# Side-chain replacements in a nanobody against a BLUF domain-containing protein

Target, a BLUF domain-containing protein from Rhodospirillales: MFTFDTTSDPFLRMSLTGTVTEDDERSYLEALKQLSERQSPFGLISIIDIESGEVTHETRRAQNMWFKENRAHLAEVCFGLVRVRPKIDPEESDEAFIRAMPFPTRRVAREEDVLPILRDWLELYDNKRGQA

Starting nanobody, numbered sequentially along its chain: QVQLQESGGGLVQPGGSLRLSCAASGTSIGNSFMGWYRQAPGKERELVASIFKTGSTTYAESVEGRFTISRDNVKNTLYLQMNSLKPEDTAMYYCRDMVEQSWGQGTQVTVSS

The predicted pose of the binder on its target:
Amino acid sequence: MFTFDTTSDPFLRMSLTGTVTEDDERSYLEALKQLSERQSPFGLISIIDIESGEVTHETRRAQNMWFKENRAHLAEVCFGLVRVRPKIDPEESDEAFIRAMPFPTRRVAREEDVLPILRDWLELYDNKRGQA
Amino acid sequence: QVQLQESGGGLVQPGGSLRLSCAASGTSIGNSFMGWYRQAPGKERELVASIFKTGSTTYAESVEGRFTISRDNVKNTLYLQMNSLKPEDTAMYYCRDMVEQSWGQGTQVTVSS
Repeated sequence: MFTFDTTSDPFLRMSLTGTVTEDDERSYLEALKQLSERQSPFGLISIIDIESGEVTHETRRAQNMWFKENRAHLAEVCFGLVRVRPKIDPEESDEAFIRAMPFPTRRVAREEDVLPILRDWLELYDNKRGQA
Repeated sequence: QVQLQESGGGLVQPGGSLRLSCAASGTSIGNSFMGWYRQAPGKERELVASIFKTGSTTYAESVEGRFTISRDNVKNTLYLQMNSLKPEDTAMYYCRDMVEQSWGQGTQVTVSS
């Protein structure tokens, strides 16, 4: 199941949990399009806890192309991404992913840890805008 | 808790002006990220203007140059000055503390001849 919850704007929540279907992948790509069209600042919460099914190679390619095409825009409007991964292997590194992002990025196990991180990054983002 | 109360809405002719106010309590608006949202009939709620803790501002493209967000930190009040109003600006307008995720009750703005 994929969900895109914007009710906590500017903290936007994407969730991919349980069984992943073709409709879930289509909805995910549509949510990415909405992010690329957004002109106001936002922070992103990404929750992944898949039980069955997989994200197809086609969808992963589309995501990668979208990110490449929108990198400069996301650098301007996204104040950070917190990835929620409840089943994190502590031996698995996230450094390459974090380094690739044009905004602050962090991985956490628990969703309750997200808001303080995004609030801190919103303040940093605000100060950065004032230095221009 | 955080309480936000909007006022200053009403009926106005095209080309007219209105000033919306949002009185806040339980939060300091000078220490938060504040915004004005609007919801027109049959449409989704949209961000119109925002003001950061530092005083930096943002505007939706549809209102740029016509609307001005401001605040009085002593009175703990957020403002939206709306000039050159158009029928398309007809909506319920909401004040929001975007960090605390709080909404006001809204004030109706109607632009009609």

All structures and binding effects described here are computed predictions, not laboratory measurements.

## Trial 1: Serine 56 to tyrosine

Would the serine 56 to tyrosine variant outcompete the starting nanobody?

Prediction: Plausibly not; they look evenly matched.

Ser56, in the binder's CDR2 loop, only grazes target Asp126 and Arg129. Tyrosine rests against Arg129, and binder Thr54 meets target Gly130, but binder Phe52 loses its contact with Arg129. These changes may cancel out, and the starting design stays.

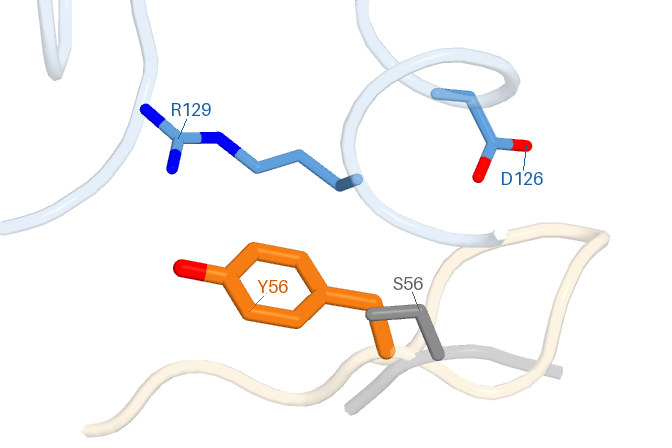
Serine 56 to tyrosine near target Asp126 and Arg129, with the old side chain gray, the new one orange and target residues blue. Dashes in these pictures mark polar contacts in a single prediction; the text counts only contacts that most of the models share.

## Trial 2: Lysine 53 to arginine

Would changing lysine 53 to arginine hurt the binder's grip?

Prediction: Yes, it would weaken binding greatly.

Lys53 in CDR2 forms a salt bridge with target Glu123 and a backbone hydrogen bond to Asp126. With arginine, the binder cannot be placed reliably. The positive charge remains, so the longer side chain and broader tip may be the problem.

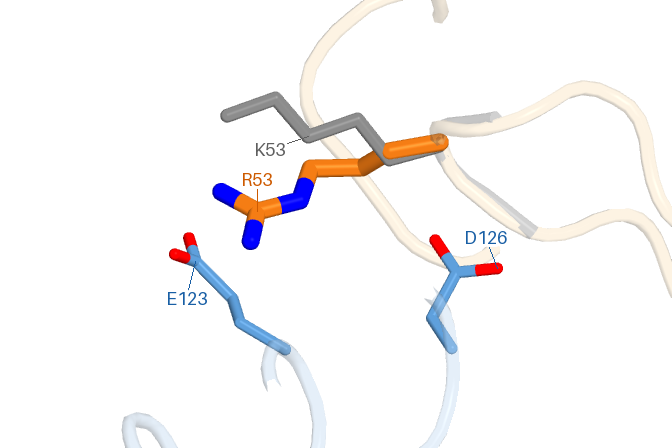
Lysine 53 to arginine, overlaid on the earlier pose, with target Glu123 and Asp126.

## Trial 3: Serine 56 to arginine

Is binding preserved in the serine 56 to arginine variant?

Prediction: Preserved and greatly improved.

Like tyrosine, arginine lies against target Arg129 while binder Phe52 gives up that contact. It also forms a salt bridge with target Asp126 and a hydrogen bond to its backbone. This pairing probably explains the gain, despite a lost hydrogen bond between binder Gln101 and the backbone of target Asp9. Arg56 is carried forward.

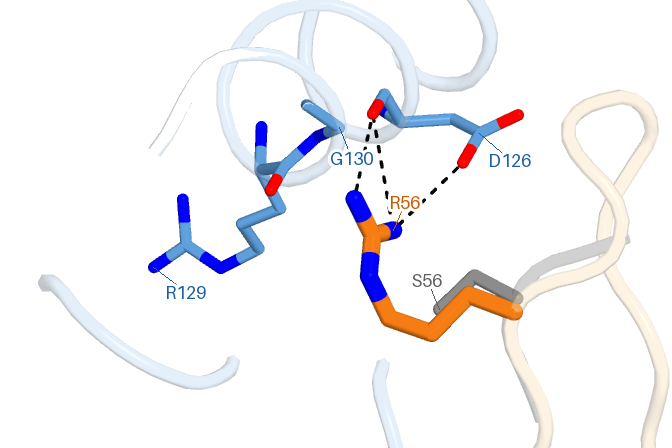
Serine 56 to arginine, with target Asp126, Arg129 and Gly130.

## Trial 4: Phenylalanines 33 and 52 to tyrosine

Does changing phenylalanines 33 and 52 to tyrosine undermine the best design so far?

Prediction: Yes, severely.

Phe33 in CDR1 contacts target Pro10 and Leu122, while Phe52 in CDR2 meets Pro41, Tyr125 and Asp126. Adding a hydroxyl to each ring leaves no dependable model of the complex. Burying a hydroxyl without a partner is costly, but this trial cannot show which replacement is responsible.

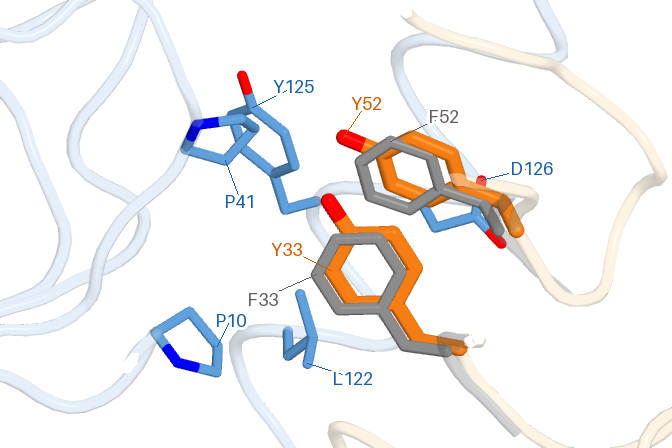
Phenylalanines 33 and 52 to tyrosine, with target Pro10, Pro41, Leu122, Tyr125 and Asp126.

## Trial 5: Threonine 54 to tyrosine and arginine 56 to isoleucine

Would a variant combining threonine 54 to tyrosine and arginine 56 to isoleucine outcompete the best design so far?

Prediction: No, plausibly it would lose by a wide margin.

Both original CDR2 residues hold target Asp126, Thr54 through hydrogen bonds and Arg56 chiefly through its salt bridge. The variant's position on the target is uncertain. Tyrosine adds bulk and isoleucine removes the charge, and either could disrupt that hold.

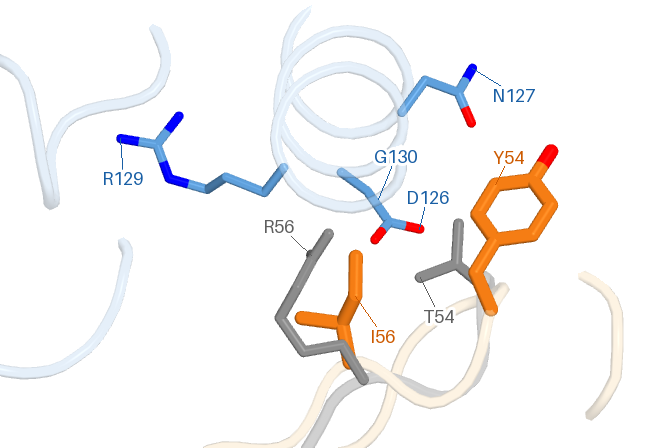
Threonine 54 to tyrosine and arginine 56 to isoleucine, overlaid on the earlier pose, with target Asp126, Asn127, Arg129 and Gly130.

## Trial 6: Threonine 58 to phenylalanine

Would changing threonine 58 to phenylalanine loosen the binder's grip?

Prediction: No, binding should hold steady.

Thr58 in CDR2 just brushes target Pro41, whereas the ring spreads across the loop residues Gln39, Ser40 and Pro41. The wider contact brings no clear benefit, for reasons the structure does not reveal, and the replacement is not adopted here.

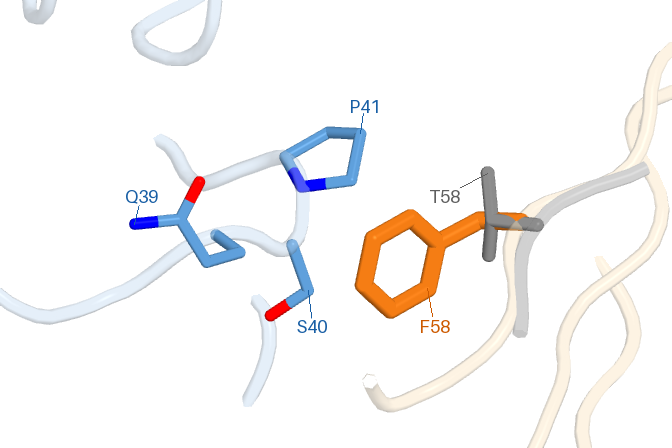
Threonine 58 to phenylalanine, with target Gln39, Ser40 and Pro41.

## Trial 7: Methionine 98 to tyrosine

Is binding preserved in the methionine 98 to tyrosine variant?

Prediction: No, it is sharply reduced.

Met98 in CDR3 sits against target Pro10. The tyrosine variant yields no trustworthy bound arrangement. Flexible methionine may fit around the proline in a way that a rigid ring cannot.

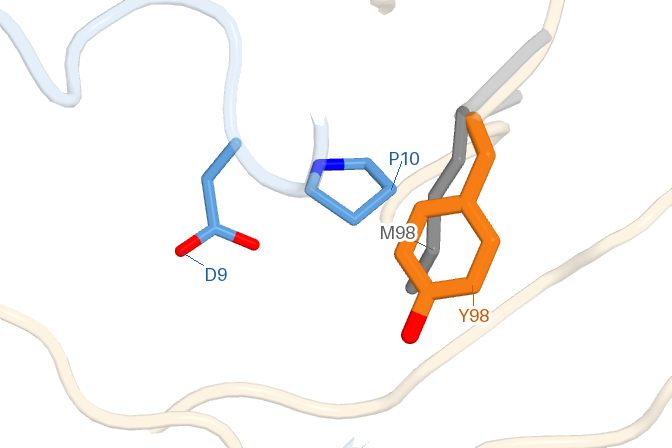
Methionine 98 to tyrosine, with target Asp9 and Pro10.

## Trial 8: Phenylalanine 33 to histidine and glutamine 101 to arginine

Does changing phenylalanine 33 to histidine and glutamine 101 to arginine undermine what the binder already does well?

Prediction: Yes, it undermines it badly.

Binder Phe33 covers target Pro10 and Leu122. Gln101 in CDR3 touches target Ser8 and Phe11 and hydrogen bonds to the Ser8 backbone. The variant has no reliable placement. A more polar ring at 33 or a longer, charged residue at 101 could be at fault.

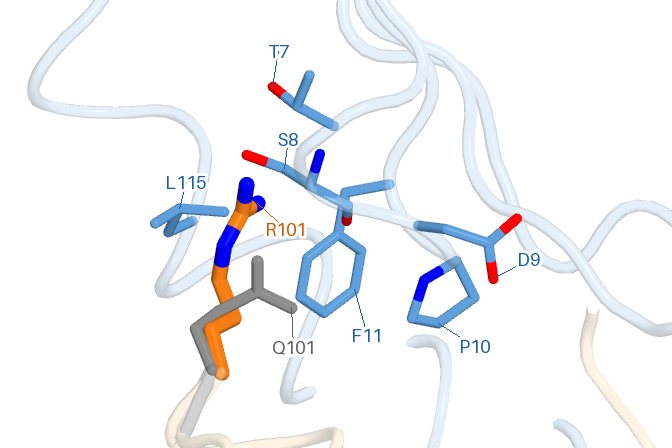
Glutamine 101 to arginine, overlaid on the earlier pose, with target Thr7 through Phe11 and Leu115.

## Trial 9: Phenylalanine 52 to tyrosine

Would the phenylalanine 52 to tyrosine variant outcompete the best design so far?

Prediction: No, plausibly it would fall far behind.

Binder Phe52 nestles among target Pro41, Tyr125 and Asp126, and one added hydroxyl makes the binding mode uncertain. The site may lack room or a partner for that group. This replacement alone could account for the loss in trial 4.

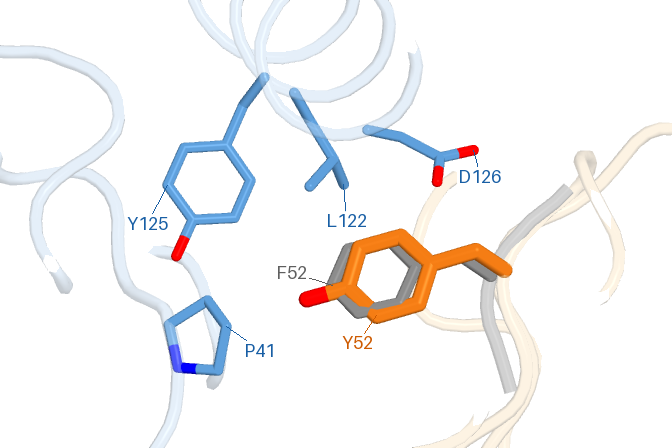
Phenylalanine 52 to tyrosine, with target Pro41, Leu122, Tyr125 and Asp126.

## Trial 10: Threonine 54 to isoleucine

Would changing threonine 54 to isoleucine hurt the binder's grip?

Prediction: Yes, binding would be much weaker.

Binder Thr54 hydrogen bonds to target Asp126 through both backbone and side chain. Isoleucine is similarly branched but larger and without a hydroxyl, and no convincing complex emerges. A greasy group probably makes a poor neighbor for the aspartate's charge.

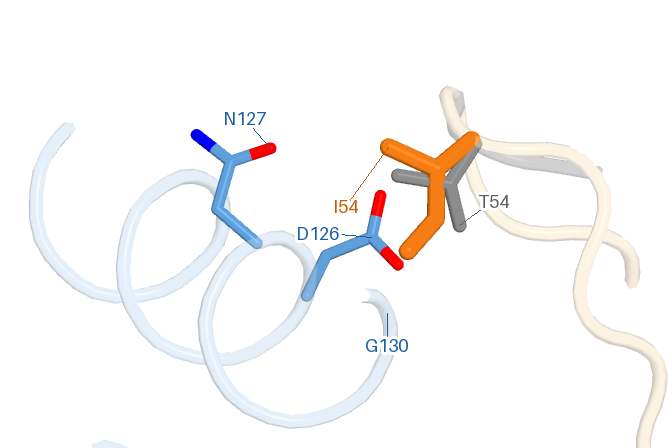
Threonine 54 to isoleucine, overlaid on the earlier pose, with target Asp126, Asn127 and Gly130.

## Trial 11: Phenylalanine 33 to tyrosine and valine 99 to isoleucine

Does changing phenylalanine 33 to tyrosine and valine 99 to isoleucine undermine the best design so far?

Prediction: No, it builds on it.

Binder Tyr33 keeps the contacts with target Pro10 and Leu122. Ile99 in CDR3, like valine, leans on target Arg119 and hydrogen bonds to it through its own backbone. The slightly larger side chains may fit more snugly, but the unchanged contacts neither explain the gain nor single out one replacement. Both are carried forward.

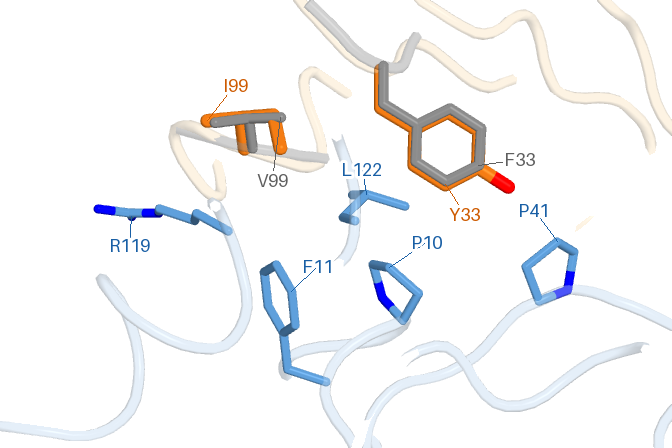
Phenylalanine 33 to tyrosine and valine 99 to isoleucine, with target Pro10, Phe11, Pro41, Arg119 and Leu122.

## Trial 12: Phenylalanine 52 to tyrosine

With Tyr33 and Ile99 in the binder, would the phenylalanine 52 to tyrosine variant outcompete the best design so far?

Prediction: No, plausibly it would lose heavily.

Binder Phe52 now contacts target Pro41, Leu122, Tyr125 and Asp126. Tyrosine keeps only the last two. Losing the nonpolar proline and leucine supports the idea that the hydroxyl prevents the ring from seating well.

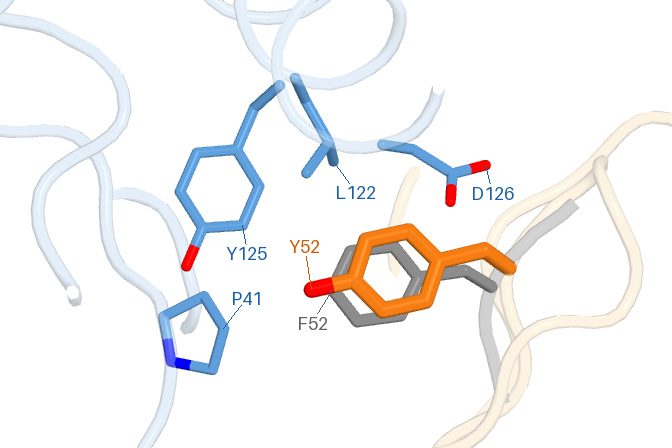
Phenylalanine 52 to tyrosine, among target Pro41, Leu122, Tyr125 and Asp126.

## Trial 13: Threonine 58 to phenylalanine

Would changing threonine 58 to phenylalanine hurt the current binder's grip?

Prediction: No, it would improve it.

Binder Thr58 rests on target Pro41 alone, and phenylalanine extends the contact to Gln39 and Ser40. The same contacts bring no clear gain in trial 6, so their value seems to depend on the rest of the binder, which now includes Tyr33 and Ile99. Phe58 is carried forward.

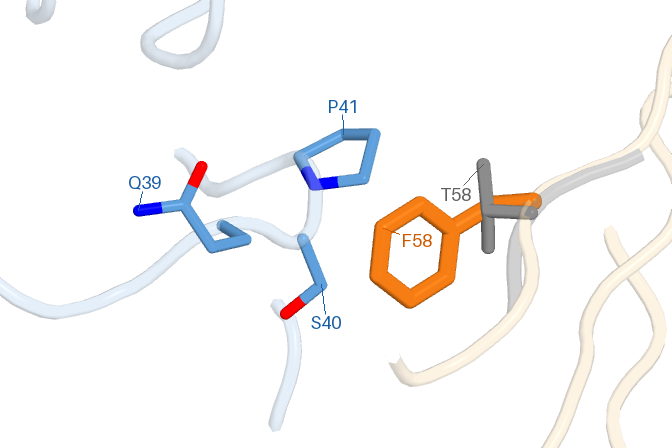
Threonine 58 to phenylalanine, beside target Gln39, Ser40 and Pro41.

## Trial 14: Arginine 56 to threonine

Is binding preserved in the arginine 56 to threonine variant?

Prediction: No, it is reduced.

Short, neutral threonine gives up the salt bridge to target Asp126 and the close contact with Arg129, merely skimming those residues and Gly130. Together with the serine and tyrosine results, this suggests that position 56 benefits from reach combined with positive charge.

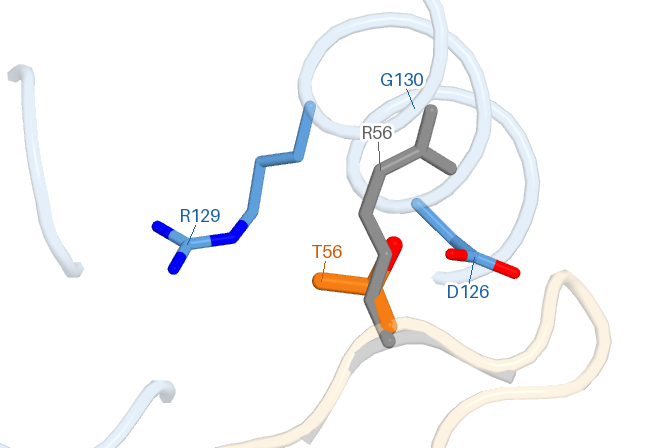
Arginine 56 to threonine, with target Asp126, Arg129 and Gly130.

## Trial 15: Phenylalanine 58 to tyrosine

Does changing phenylalanine 58 to tyrosine undermine the best design so far?

Prediction: No, the variant keeps pace.

Either ring lies along target Gln39, Ser40 and Pro41. In contrast to binder position 52, this site appears to tolerate a hydroxyl, perhaps because it can face water. Phe58 stays.

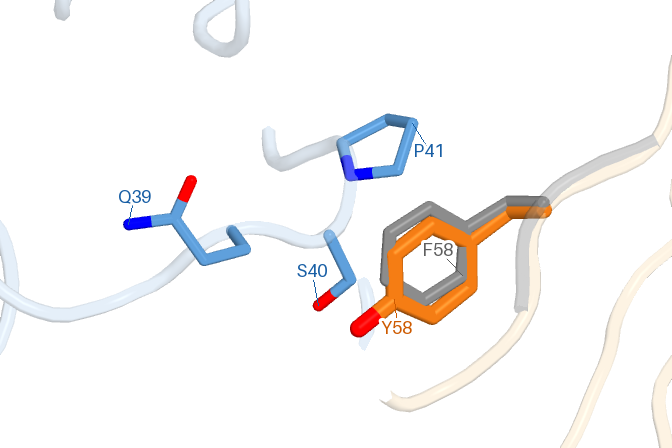
Phenylalanine 58 to tyrosine, with target Gln39, Ser40 and Pro41.

## Trial 16: Threonine 54 to serine

Would the threonine 54 to serine variant outcompete the best design so far?

Prediction: Plausibly not; the two look about equal.

Serine retains the backbone and side-chain hydrogen bonds to target Asp126. It loses threonine's packing there, and binder Arg56 comes near the like charge of target Arg129, with no evident net cost. A small hydroxyl-bearing side chain seems to be what matters. Thr54 stays.

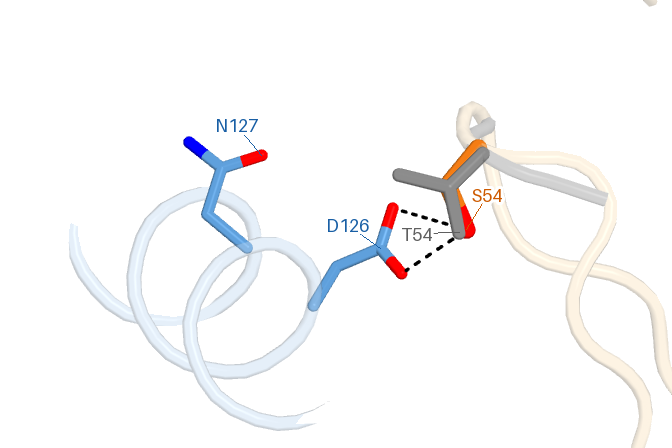
Threonine 54 to serine, with target Asp126 and Asn127.

## What this target wants from a binder

The best design overall comes from trial 13 and is predicted to bind far better than the start. It carries phenylalanine 33 to tyrosine, serine 56 to arginine, threonine 58 to phenylalanine and valine 99 to isoleucine.

Final sequence: QVQLQESGGGLVQPGGSLRLSCAASGTSIGNSYMGWYRQAPGKERELVASIFKTGRTFYAESVEGRFTISRDNVKNTLYLQMNSLKPEDTAMYYCRDMIEQSWGQGTQVTVSS

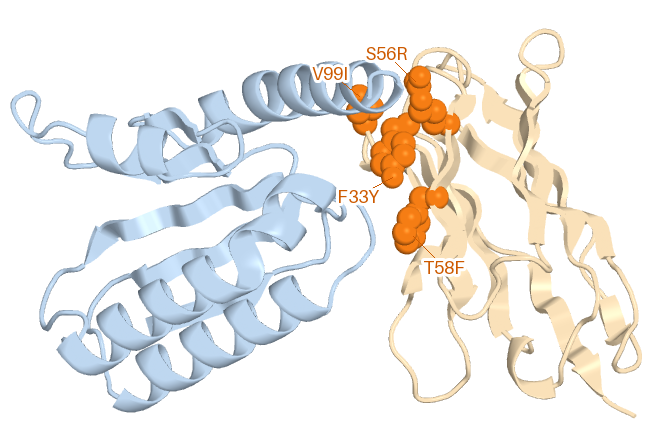
The final complex, with the target pale blue, the binder pale orange and the side chains that differ from the start as orange spheres.

Along the target's helix, the predictions favor a binder that holds Asp126 with threonine or serine at 54 and arginine at 56, while Lys53 pairs with target Glu123. They favor phenylalanine at 52, between that helix and target Pro41. An aromatic ring at 58, over target Gln39 to Pro41, helps once binder Tyr33 and Ile99 are present. Those two are favored as a pair, with Tyr33 on target Pro10 and Leu122 and Ile99 on Arg119.

Near the target's N terminus, binder Met98 covers Pro10, while Tyr37, Arg96 and Gln101 hydrogen bond to the stretch from Thr7 to Asp9. None of these last three is tested alone.

The predictions disfavor arginine at 53, tyrosine at 52 or 98, bulky residues at 54 and loss of the charge at 56, as well as the combination of histidine at 33 with arginine at 101.